User: The target is cytochrome b562 from an unclassified Gilvimarinus: MKKLLSVLALSLLAVACSKPDPLHESMESMGDSFKAMRESNDLAQMQSDWDAFKEARSVAAAQTMGPEEQKDFEQGMQRLAKLSKVVDAAFASGDVEAVKASLQKLGKVRKKYHDKLKVD

The starting nanobody is: QVQLVESGGGLVQPGRSLRLSCAASGYTYIILLSAWYRQAPGKQRELVASITRSGTTNYADSVKGRFTISRDNGKNTVYLQMNSLKPEDTAVYYCNVNGRSYWGQGTQVTVSS

Where do they meet?

Reply: On a mostly helical, acid-rich surface. The binder's CDR1 loop lies against target Pro22, Glu25, Ala52, Glu55 and Ala56, while CDR2 reaches from target Ala44 to Glu55. In CDR3, Arg100 forms salt bridges with target Glu25 and Asp32. Numbering is sequential along each chain and follows no antibody scheme. All structures and binding changes here are computed predictions, not measurements.

User: What do T57S and N58T do together?

Reply: In CDR2, Thr57 grazes target Asp51, while Asn58 rests on target Gln47 and hydrogen-bonds to the Ala44 backbone. Predicted affinity is higher with the pair, which becomes the parent sequence for further mutations. Thr58 keeps the Gln47 contact and trades the backbone bond for one to Asp51. That may explain the gain, though this design cannot separate the two mutations.

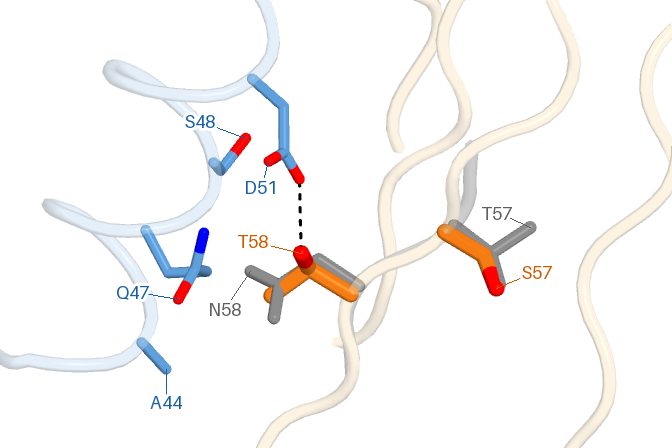
T57S and N58T, with old side chains gray, new ones orange, and target Ala44, Gln47, Ser48 and Asp51 blue. Here and below, any dashes link polar atoms that lie close in one sampled model; the text goes by what most predictions agree on, which may be fewer bonds.

User: What about Y29R?

Reply: Tyr29 in CDR1 leans on target Glu25. With arginine, predicted affinity is much lower, despite salt bridges to target Glu25, Glu28 and Asp32. The contacts don't explain the loss, although exposed charge pairs often fail to repay the cost of shedding water.

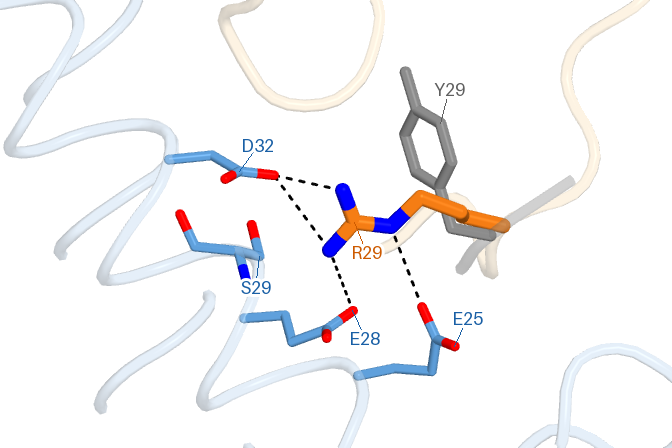
Y29R near target Glu25, Glu28 and Asp32, with the old binder overlaid on the new pose.

User: And I30R with L32I?

Reply: Both are in CDR1. Ile30 touches target Pro22 and makes a backbone hydrogen bond to Glu25, and Leu32 lies against target Glu55 and Ala56. This design has far lower predicted affinity and cannot be placed reliably. A long, charged arginine may suit the proline surface poorly, but either mutation could be responsible.

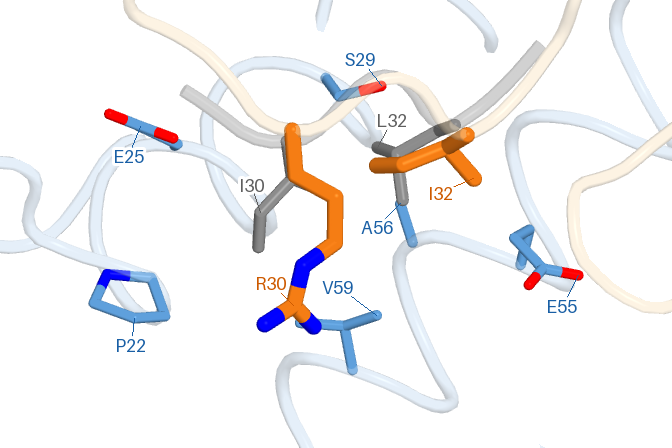
I30R and L32I overlaid on the earlier pose, near target Pro22, Glu25, Glu55 and Ala56.

User: How does Y29G fare?

Reply: It removes the binder ring that sits against target Glu25. Predicted affinity is higher, so Gly29 joins the parent sequence. Glycine only brushes Glu25; perhaps less bulk or a freer backbone lets CDR1 settle more comfortably.

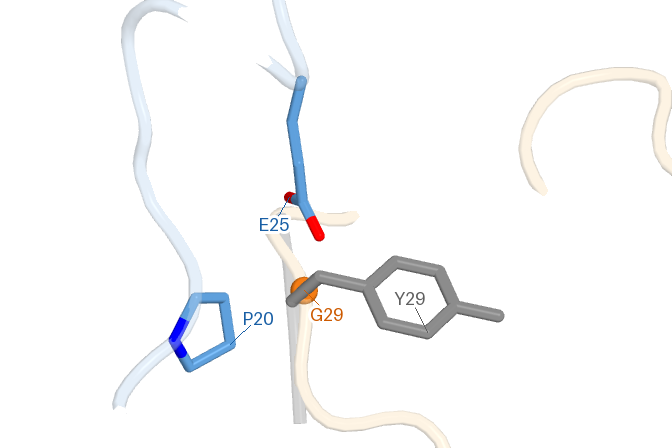
Y29G beside target Pro20 and Glu25.

User: What happens with the reversal T58N?

Reply: Binder Thr58 now touches target Ala44 and Gln47 and hydrogen-bonds to Asp51. Reverting gives lower predicted affinity. Asparagine regains the Ala44 backbone bond but loses the one to Asp51. Since Ser57 stays, this supports a benefit from Thr58 itself.

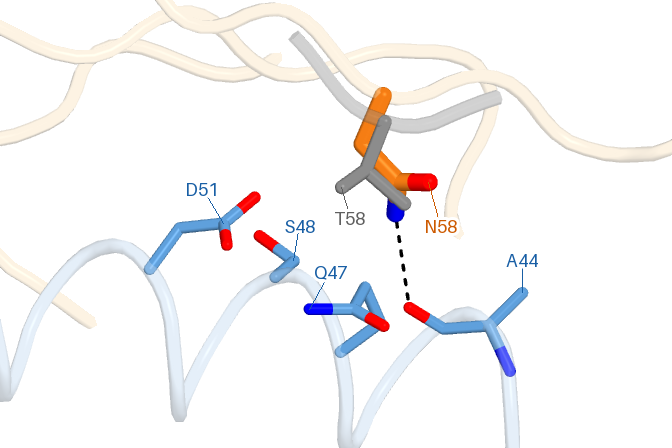
T58N among target Ala44, Gln47, Ser48 and Asp51.

User: And R100L in CDR3?

Reply: In the current parent sequence, Arg100 only skims target Glu28. Predicted affinity is about the same, and the mutation is not kept. Leucine finds no stable contact, while binder Thr52 gains a hydrogen bond to target Glu55. The arginine's charge appears dispensable here.

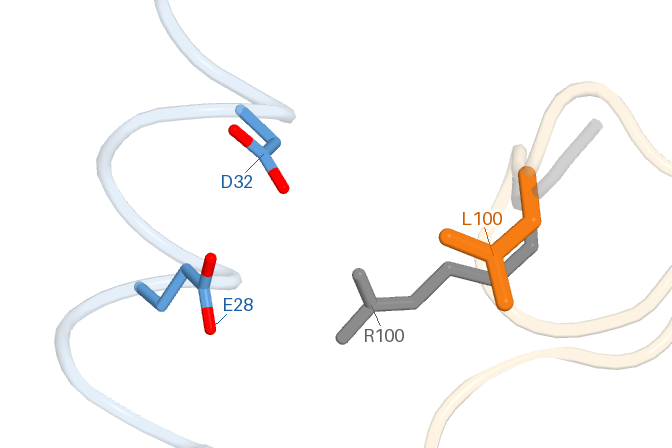
R100L with target Glu28 and Asp32.

User: What does T58K do?

Reply: It replaces the binder hydroxyl bonded to target Asp51, beside Ala44 and Gln47. The result is much lower predicted affinity, with no dependable binding geometry. Lysine could complement aspartate's charge, but is probably too long for this spot.

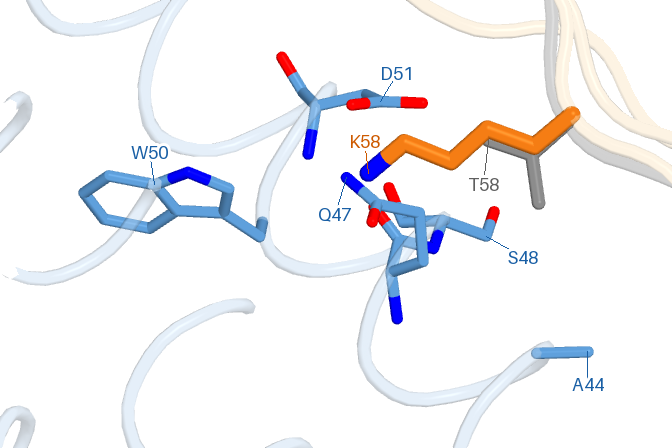
T58K overlaid on the earlier pose, near target Gln47, Trp50 and Asp51.

User: How about R53F?

Reply: Arg53 in CDR2 lies along target Glu55. Predicted affinity is far lower with phenylalanine. The ring still touches Glu55, but binder Leu47 loses its contact with target Gln45. Removing a positive charge beside a glutamate is a plausible cost.

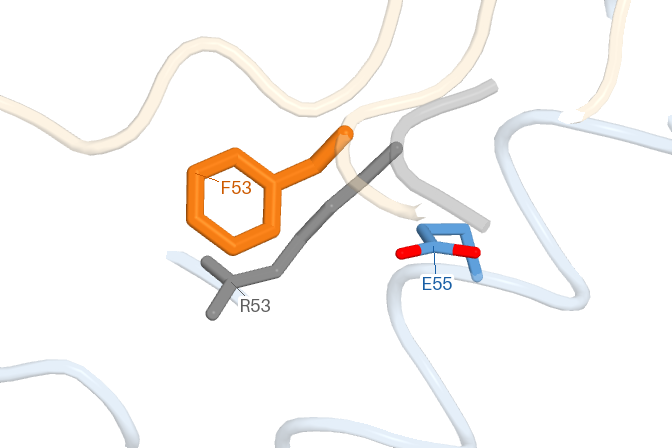
R53F beside target Glu55.

User: And S54D, next door?

Reply: Binder Ser54 holds target Glu55 through backbone and side-chain hydrogen bonds. Aspartate leaves predicted affinity much lower and the binder's placement uncertain. The likely reason is that it swaps a hydrogen-bond donor for a negative charge facing another.

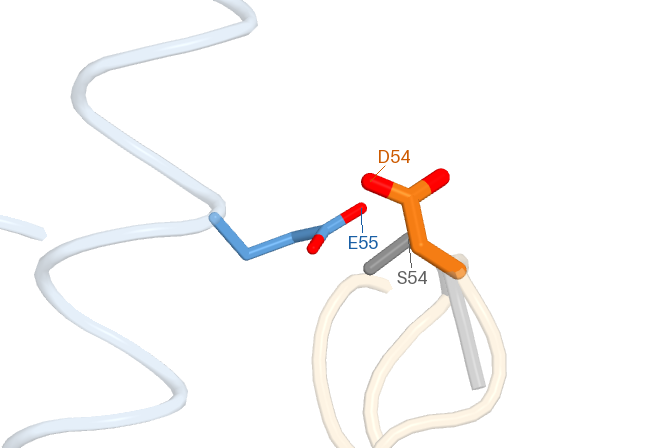
S54D overlaid on the earlier pose, beside target Glu55.

User: What comes of L33V with R100H?

Reply: Leu33 in CDR1 covers target Ala52, and binder Arg100 grazes target Glu28. Together the mutations give far lower predicted affinity. Val33 still meets Ala52, and His100 lightly touches target Gln45. These small contact changes neither explain the drop nor show which mutation causes it.

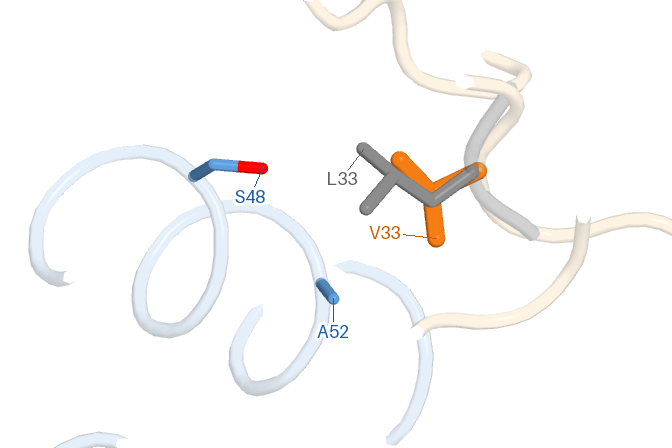
L33V near target Ser48 and Ala52.

User: And L33T alone?

Reply: This again replaces the binder leucine over target Ala52. Predicted affinity is essentially unchanged, so Leu33 stays. Threonine keeps that contact, and binder Thr56 now meets target Asp51. Because threonine is shaped like valine, this casts some suspicion on R100H in the previous design, without isolating it.

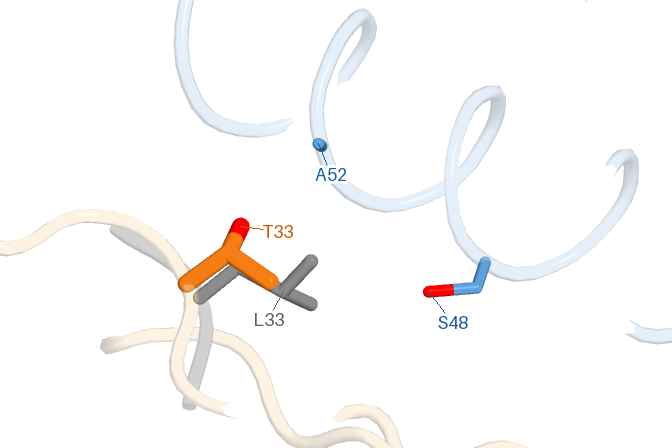
L33T near target Ser48 and Ala52.

User: What about T58Q?

Reply: Binder Thr58 sits against target Ala44 and Gln47 while bonding to Asp51. Predicted affinity is lower with glutamine. It preserves the Gln47 contact and Asp51 bond, and binder Arg100 gains a salt bridge to target Asp32, but binder positions 58 and 47 both lose touch with Ala44. The bond alone seems insufficient; threonine's compact shape probably matters too.

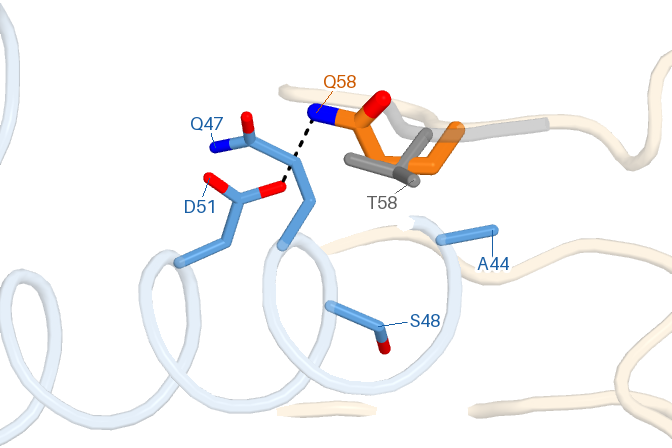
T58Q among target Ala44, Gln47, Ser48 and Asp51.

User: How does S54N do?

Reply: It puts a neutral amide in place of the binder serine bonded to target Glu55. Predicted affinity is much lower, and no trustworthy arrangement emerges. Charge repulsion therefore cannot account for both substitutions here, which suggests that serine's small size and hydroxyl geometry matter.

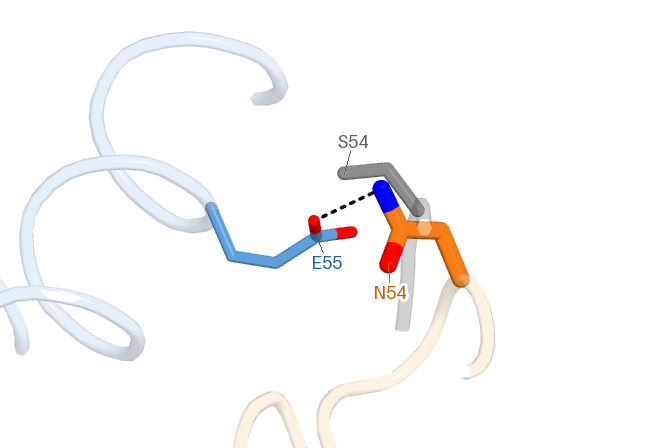
S54N overlaid on the earlier pose, beside target Glu55.

User: And L33Y?

Reply: Binder Leu33 contacts just Ala52 on the target. Tyrosine brings far lower predicted affinity. Yet it keeps that contact, touches target Ser48 and hydrogen-bonds to it, while binder Leu32, Leu47 and Thr56 gain contacts too. Those additions don't explain the result, though accommodating the large ring may strain the interface.

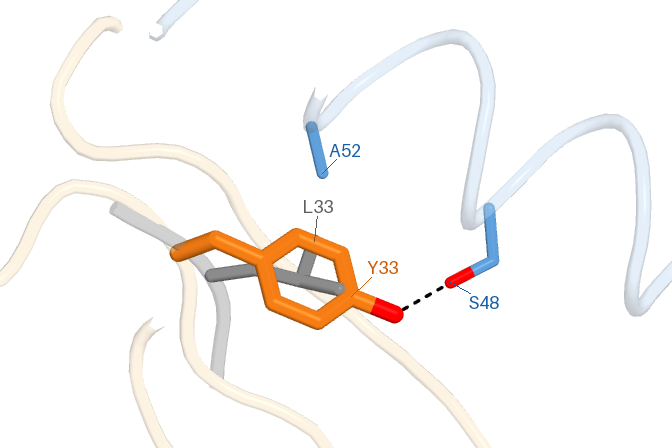
L33Y near target Ser48 and Ala52.

User: What does L32I do by itself?

Reply: Binder Leu32 rests on target Glu55 and Ala56. Predicted affinity is higher with isoleucine, and this design becomes the parent sequence. Ile32 keeps both contacts and adds target Ala52 and Val59, while binder Thr56 meets target Asp51. Branching nearer the backbone seems to fit this largely nonpolar patch. It also points to I30R as the problem in the earlier pair, although that design still had Tyr29.

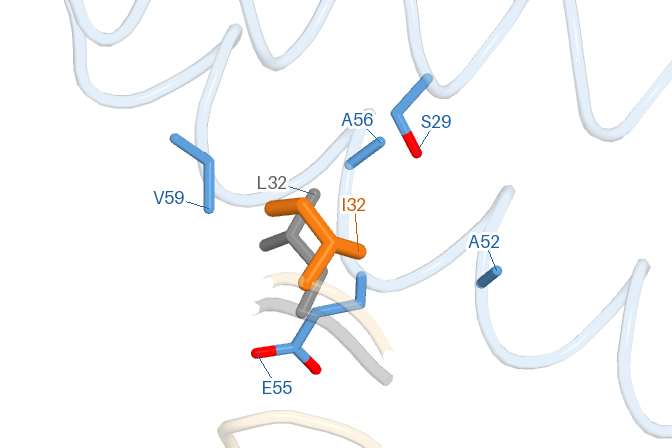
L32I among target Ala52, Glu55, Ala56 and Val59.

User: How about Y27G with G29V?

Reply: In CDR1, Tyr27 has no lasting target contact, and Gly29 just brushes target Glu25. Predicted affinity holds about level, so the parent sequence stands. Val29 settles against Glu25, while binder Ile30 loses its backbone bond to that residue. The two effects may cancel.

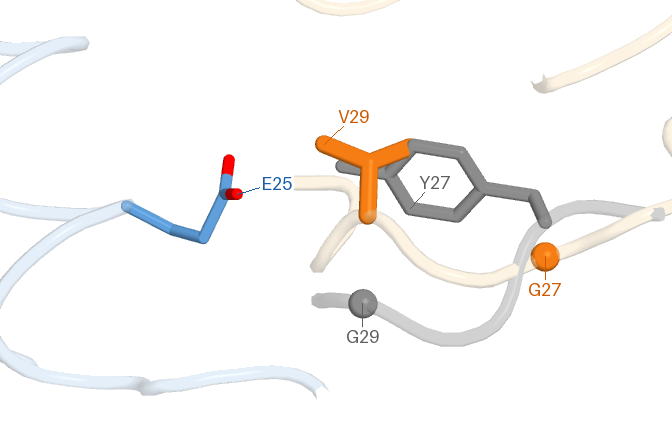
Y27G and G29V with target Glu25.

User: And L33M with S54Y?

Reply: Binder Leu33 covers target Ala52, and binder Ser54 bonds to target Glu55. For this pair predicted affinity is much lower, and the complex is too uncertain to read contacts from. Losing serine is the likelier cause, given the other mutations at 54, but methionine is not tested alone.

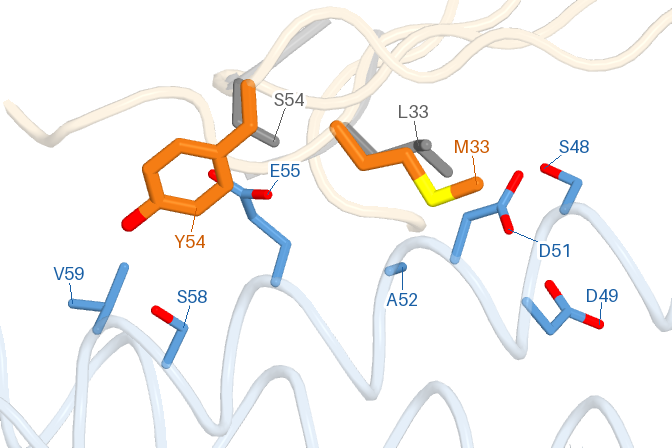
L33M and S54Y overlaid on the earlier pose, near target Ser48, Asp51, Ala52 and Glu55.

User: Which design is best overall?

Reply: The one carrying Y29G, L32I, T57S and N58T, with a confidently modelled interface and much higher predicted affinity than the start. Its sequence is: QVQLVESGGGLVQPGRSLRLSCAASGYTGIIILSAWYRQAPGKQRELVASITRSGTSTYADSVKGRFTISRDNGKNTVYLQMNSLKPEDTAVYYCNVNGRSYWGQGTQVTVSS

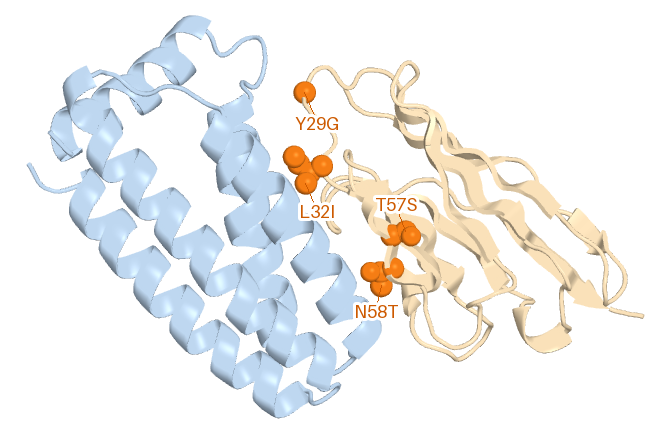
The final complex, with the target pale blue, the binder pale orange and side chains that differ from the start as orange spheres.

User: What does this target want from a binder?

Reply: The predictions favor compact hydroxyl side chains in CDR2 facing the target's acids: Ser54 at Glu55 and Thr58 at Asp51, with binder Arg53 also beside Glu55. In CDR1 they favor aliphatic packing, with Ile30 on target Pro22 and Ile32 across target Ala52, Glu55, Ala56 and Val59. Binder position 33 accepts leucine or threonine, and position 29 does better small. Binder Tyr37 and Ser50 hydrogen-bond to target Gln45 and Ser48 respectively, though no mutation tests them.

In the binder, the predictions argue against replacing Ser54, longer side chains at 58, tyrosine at 33 and phenylalanine at 53. They also disfavor positive charge at 29, 58 and probably 30, so even on this acidic surface, close fit appears to matter more than added opposite charges.